Mutating an antibody Fv against a Jannaschia aquimarina HPt domain

The target is an HPt domain-containing protein from Jannaschia aquimarina, and the sequence used here may be just one domain of it. The site is a mostly helical surface carrying both acidic and basic side chains.

Target sequence: MLDIERLSELAGEVGEEDLDMVLNLFLDEAEEVIERISKRMEDEDFAKATHFLRSGALNIGFSGLASAAGAADDLPPDRRGEAAASLTAVLLETRRVVGSTVGFAA

Starting Fv: VH: QVQLQQSGGGSVKPGGSLKLSCSASGFNFPGLKDSWVRQTPEKRLEWVASMRFMEPPNYPDTVKGRFTISRDTVKNIVYLQMSSLRSEDTAMYYCVRSPKHSRYWGQGTTVTVSS VL: DVLLTQTPLSLPVSLGEQASISCRSSQSLLGIDGNNYLEWYLQKPGQSPKLLIYKASNRASGVPDRFSGSGSGTDFTLKISRVEAEDLGIYYCFQSLDEHDTFGGGTKLEIK

Backbone model:
Amino acid sequence: MLDIERLSELAGEVGEEDLDMVLNLFLDEAEEVIERISKRMEDEDFAKATHFLRSGALNIGFSGLASAAGAADDLPPDRRGEAAASLTAVLLETRRVVGSTVGFAA
Amino acid sequence: QVQLQQSGGGSVKPGGSLKLSCSASGFNFPGLKDSWVRQTPEKRLEWVASMRFMEPPNYPDTVKGRFTISRDTVKNIVYLQMSSLRSEDTAMYYCVRSPKHSRYWGQGTTVTVSS
Amino acid sequence: DVLLTQTPLSLPVSLGEQASISCRSSQSLLGIDGNNYLEWYLQKPGQSPKLLIYKASNRASGVPDRFSGSGSGTDFTLKISRVEAEDLGIYYCFQSLDEHDTFGGGTKLEIK
């Protein structure tokens, strides 16, 4: 679900005190993108959305979300509603794991 | 405690350029979405640029290629670079910062494009 | 782009009366999460627009409870149960579900 090495690198890049803010900003943006997917099924817009989710998630260290975005990109147009549901589920799990992992600071 | 202070408006001839600035205070980092919205003399509101945390900037067709939104995250400033200005770009320009459940608007700055 | 159509364009009212403003969307604003991504703004004379309602029915912080939003999908309503002088101005609906944000044309609330 999380790429711990990338998250540690990101913490060094933005400062450890800002990591939670950066993670939540991306998760909130990703949620809005997934909501657009549920109502916008044009091929070009869908590809932009799934490519953003995959690339952004890899850059942040959300490996589960990145994998789900890649799988969604492969779906045919008539199954894109399933993509939105799957991505929402992975987003929620990512938020849960971030809350228990990043919020657990020694 | 969040405040958006705008600067940079003015009058310009058609084809000219202006750069608008929007300084945010009360945030350590940009909001989820920063945008520019203009209000025409007829009081219609029109979105003209937006920028999220990681997605590329987005523009309506009416200004795409002429306007550029950017930000300086260290200084917490949002910019709108306007070029190839037309008379129909005459408006009051607002910057808007959109956290999840709040919307913060600047005070507005007037741009007038006339011969 | 999503077209938002507001009615009426001008709404004269007496103080203390109820006001009702309609916003109709050319596309559904209902997200997969069950929320409607429709906002209402008030612009008082000489001021910037201010958020009244987000996600169709949630009052923004500091907004009096005489303001209420309702509707789903393509049809939305803003109601003011008892109009006060400070409520006068132009009301706009706004959508942000699709990539291109759009505003309604505005409804001017004014004293009869």

Structures and outcomes alike come from comparing computer predictions, and none is measured. Binder residues carry H: for the heavy chain or L: for the light chain, while target residues have no prefix. Numbering runs sequentially along each chain rather than following an antibody scheme. The starting Fv is the first working design, and each new design is compared with the working design of the moment.

H:F53W, in CDR-H2, gives a large predicted loss. The phenylalanine lies against V22, L25 and F26 and has a backbone hydrogen bond with E29. With tryptophan, the Fv can no longer be placed reliably on the target. The larger indole may not fit this hydrophobic patch.

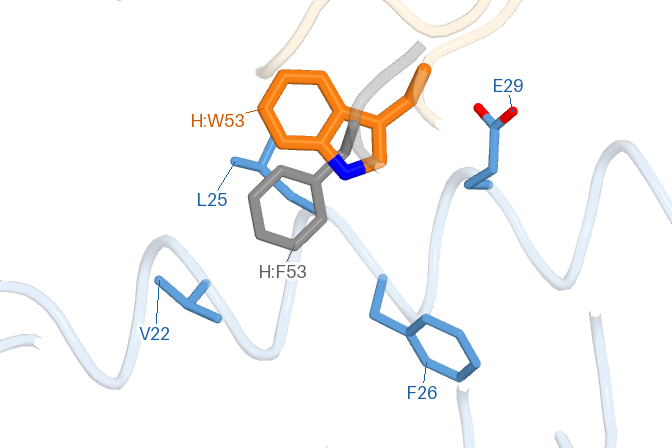
H:F53W beside V22, L25, F26 and E29, with the old side chain in gray, the new one in orange and target residues in blue. These views use one predicted model apiece and draw its polar contacts as dashes; some don't hold up in repeat predictions, and the text doesn't count them.

L:G31W, in CDR-L1, also brings a large predicted loss. The glycine only grazes S38 and K39, and the mutant has no dependable binding pose. The loop plausibly lacks room for a bulky ring, or needs glycine's backbone freedom.

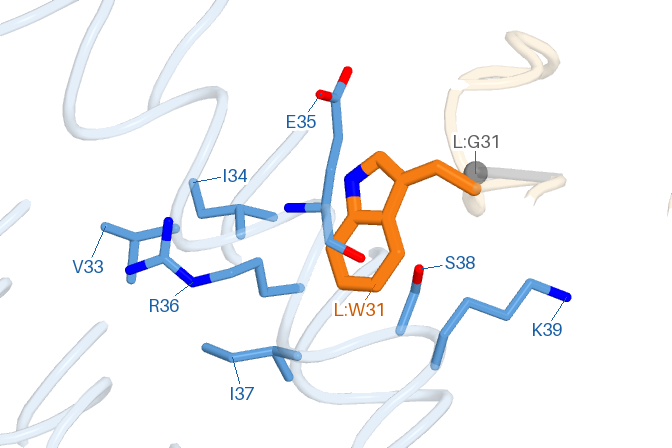
L:G31W overlaid on the earlier pose, alongside the target stretch from V33 to K39.

Pairing H:L32F in CDR-H1 with H:R52H in CDR-H2 produces a large predicted loss. The leucine rests on D28 and E29, while the arginine touches E29 and forms a salt bridge with E32. The mutant's placement is uncertain. Crowding by phenylalanine and the loss of arginine's charge and reach are both possible causes, and this design cannot separate them.

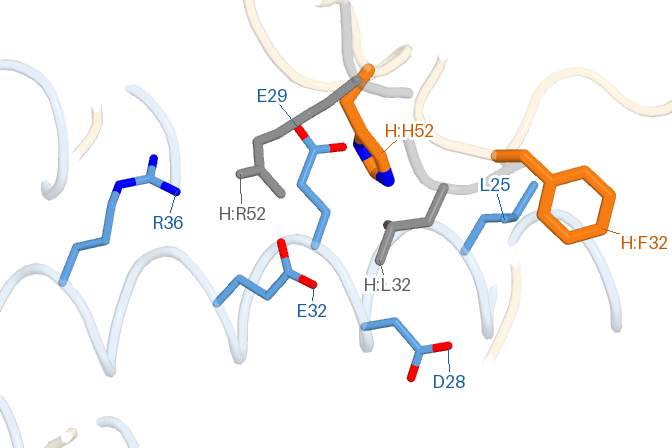
H:L32F and H:R52H overlaid on the earlier pose, with L25, D28, E29, E32 and R36.

For H:N28L, in CDR-H1, the result is a predicted loss. The asparagine merely brushes M21, and the leucine version yields no trustworthy complex. So marginal a contact does not explain the result.

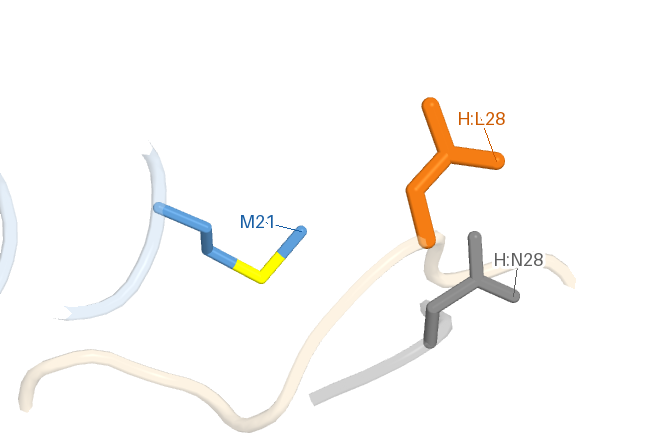
H:N28L overlaid on the earlier pose, near M21.

H:N28Y together with L:D98S, in CDR-L3, comes out as a large predicted loss. The mutations put a ring in place of the asparagine near M21 and remove the carboxylate that pairs with R40. No reliable pose emerges, and either change could be responsible.

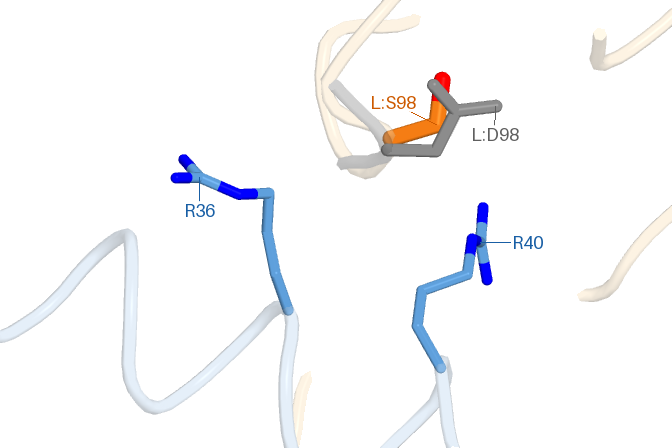
L:D98S overlaid on the earlier pose, with R36 and R40.

L:D98V leaves the prediction about unchanged and is not kept. Valine gives up the salt bridge with R40 and finds no consistent contact of its own, so that bridge appears dispensable. This casts suspicion on H:N28Y in the previous design, although serine need not behave like valine.

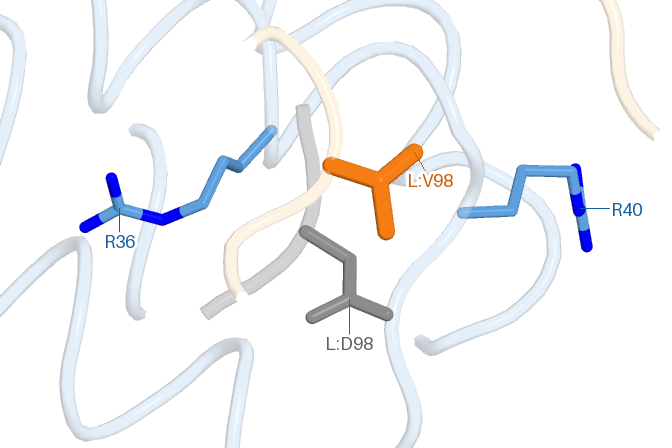
L:D98V with R36 and R40.

H:E55D, in CDR-H2, yields a predicted gain and enters the working design. The glutamate forms a salt bridge with R36 and touches F52, but its packing and backbone hydrogen bond with E29 also put it beside another negative charge. The shorter aspartate keeps only the R36 bridge, so relief of that repulsion is a likely benefit. The pose moves as well: H:F53 leaves V22, L25 and F26 and meets E32, while H:R52 settles against R36 and nears the like charge of K39.

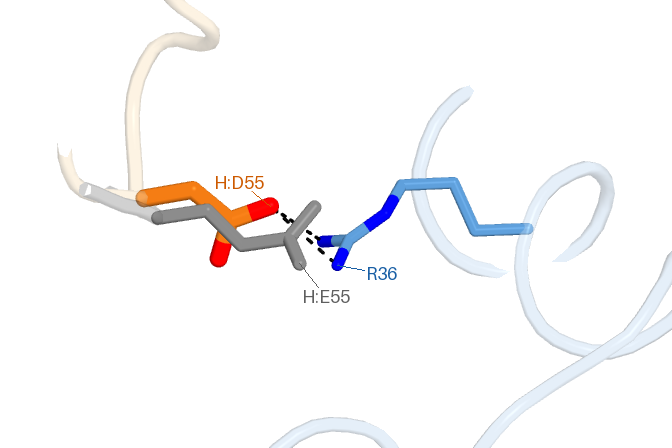
H:E55D and R36, with the previous binder overlaid on the new pose.

A predicted gain follows from H:K100L in CDR-H3, which is carried forward. The lysine pairs with D28 but lies near the positive R95. Leucine instead packs against E31 and L92, with a backbone hydrogen bond to E31. Nonpolar packing and reduced repulsion seem to outweigh the lost salt bridge. The Fv shifts again, adding backbone hydrogen bonds from H:G31 to D28 and from H:K33 to E32, while H:M54 parts from F52.

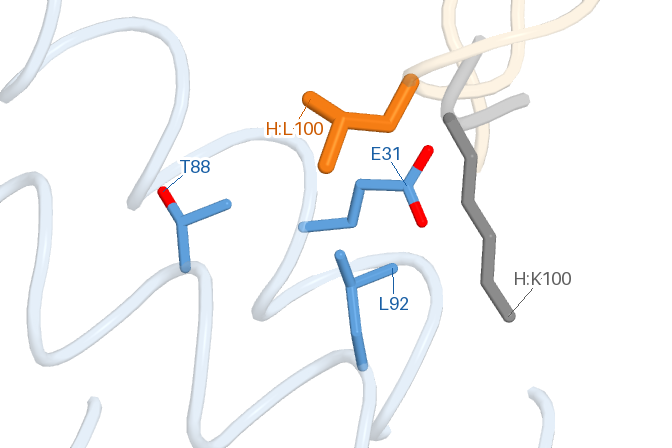
H:K100L with E31, T88 and L92, the previous binder overlaid on the new pose.

Combining H:H101Y in CDR-H3 with L:I32V in CDR-L1 makes little predicted difference, and the working design stands. The histidine skims L92, whereas the tyrosine skims E31. Valine preserves isoleucine's backbone-to-backbone hydrogen bonds with S38 and K39 and its packing against S38 and R80, trading packing at I37 and K39 for G81. The pair alone cannot show whether each mutation is harmless.

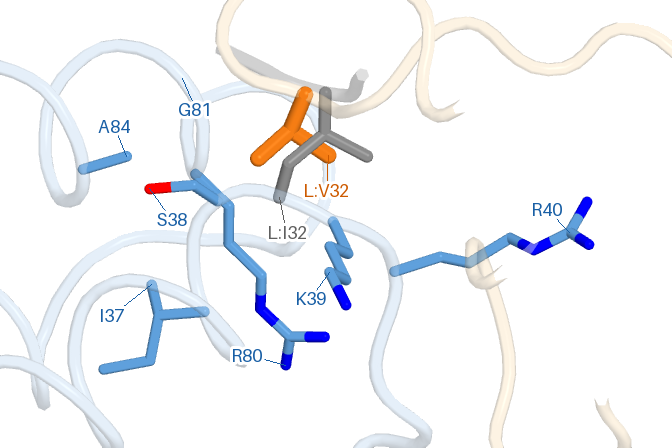
L:I32V among I37, S38, K39, R80 and G81.

On its own, H:H101Y causes a large predicted loss. Tyrosine now presses on L92, which histidine hardly reaches. Elsewhere H:R52 gains packing with E32, and the H:G31 hydrogen bond to D28 disappears. That bond is also absent from the neutral double mutant, so the contacts do not account for the loss. The cost of tyrosine seems to depend on the residue at L:32.

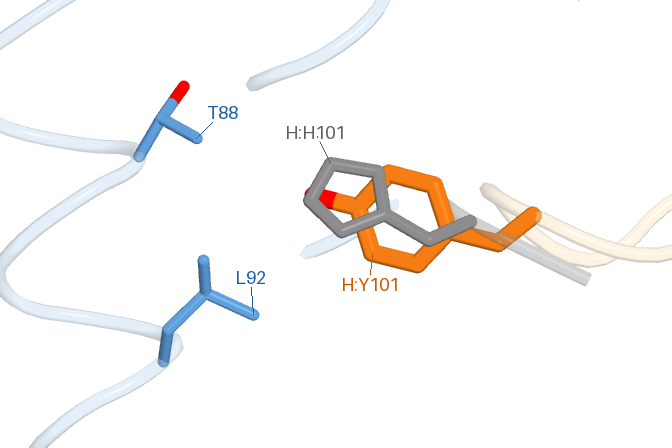
H:H101Y with T88 and L92.

L:I32V alone is predicted to be roughly neutral and is not adopted. Valine again holds the main-chain hydrogen bonds with S38 and K39 and sits against S38, R80 and G81. With that backbone pairing intact, isoleucine's extra carbon appears to matter little.

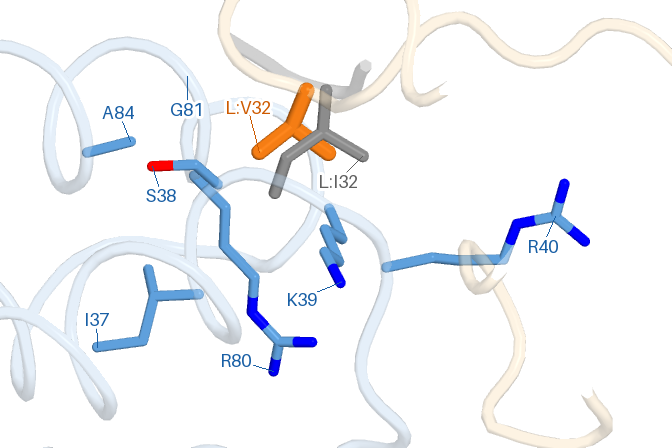
L:I32V with I37, S38, K39, R80, G81 and A84.

With L:L97K, in CDR-L3, there is a large predicted loss. The leucine lies against K39, and the lysine mutant has no well-defined placement. Setting a positive charge against a target lysine probably turns useful packing into repulsion.

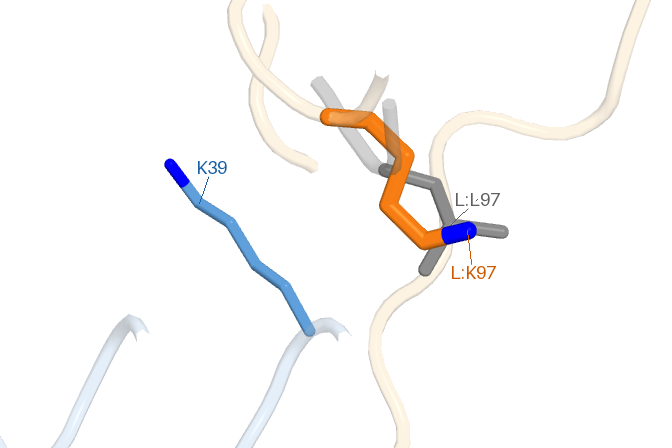
L:L97K next to K39.

H:D55N results in a large predicted loss. Asparagine is nearly the same size as aspartate but uncharged, and the salt bridge with R36 becomes an ordinary hydrogen bond. Nearby, E32 loses its salt bridge with H:R52 and its hydrogen bond with H:K33. Taken with the glutamate result, this suggests that the position needs both a negative charge and a short side chain.

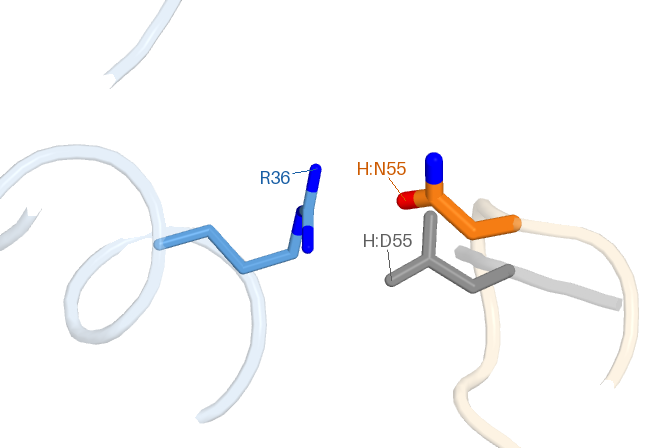
H:D55N next to R36.

H:R52K registers a large predicted loss. In the working design the arginine forms salt bridges with E32 and E35, whereas lysine only leans on E32. The backbone hydrogen bonds of H:G31 and H:K33 vanish too. Positive charge alone seems insufficient, perhaps because the longer, branched guanidinium reaches the carboxylates in a way that an amine cannot.

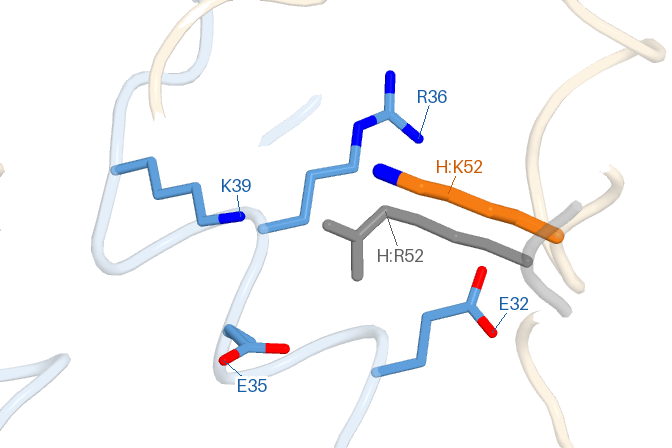
H:R52K with E32, E35, R36 and K39.

H:P99K in CDR-H3, made together with L:I32V, delivers a predicted gain, and both mutations are kept. The proline scarcely meets E31, while lysine forms a salt bridge with D28, the former partner of H:K100. Valine makes the same contacts as in its earlier appearances. The pose adjusts, returning H:L32 to E29 and H:M54 to F52 while dropping the H:G31 and H:K33 hydrogen bonds. Since L:I32V alone is neutral, the new salt bridge is the likelier source of the gain, although H:P99K is not tested alone and may depend on the valine.

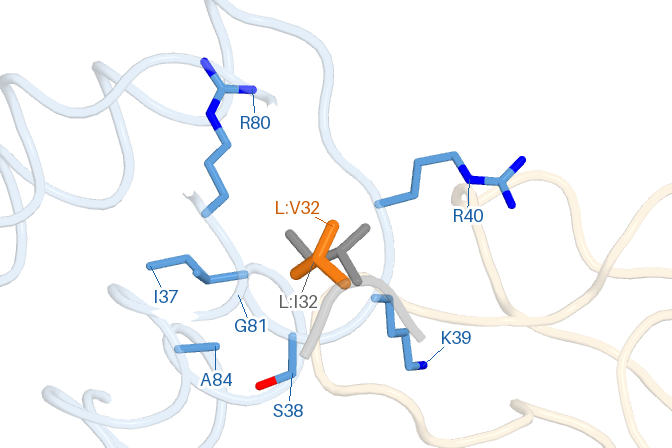
L:I32V and the surrounding I37, S38, K39, R80 and G81.

This design is the best overall. It carries H:E55D, H:P99K, H:K100L and L:I32V, shows a large predicted gain over the starting Fv, and has a confidently modelled interface.

Final Fv: VH: QVQLQQSGGGSVKPGGSLKLSCSASGFNFPGLKDSWVRQTPEKRLEWVASMRFMDPPNYPDTVKGRFTISRDTVKNIVYLQMSSLRSEDTAMYYCVRSKLHSRYWGQGTTVTVSS VL: DVLLTQTPLSLPVSLGEQASISCRSSQSLLGVDGNNYLEWYLQKPGQSPKLLIYKASNRASGVPDRFSGSGSGTDFTLKISRVEAEDLGIYYCFQSLDEHDTFGGGTKLEIK

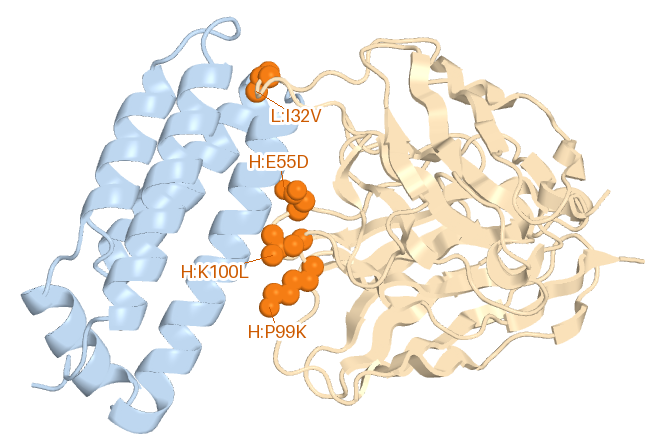
The final complex, with the target in pale blue, the binder in pale orange and side chains that differ from the start as orange spheres.

Against this target, the predictions favor charged side chains matched in length and shape as well as sign. In CDR-H2 that means arginine at H:52 for E32 and aspartate at H:55 for R36 and K48. In CDR-H3 it means leucine at H:100 against E31 and, probably, lysine at H:99 for D28. The final model also pairs L:K55 with E35 and L:E99 with R36, though neither position is varied.

Around these charges, the predictions favor moderately sized nonpolar residues: phenylalanine at H:53 against E29, E32, V33 and F52, leucine at L:97 against K39 and R40, and valine or isoleucine at L:32, whose backbone pairs with S38 and K39. The acid at L:98 appears optional, at least in the starting pose.

The predictions disfavor tryptophan at H:53 or L:31, leucine in place of H:N28, and tyrosine at H:101 while L:32 is isoleucine. They also argue against neutralizing H:D55, exchanging H:R52 for lysine, or facing K39 with a lysine at L:97.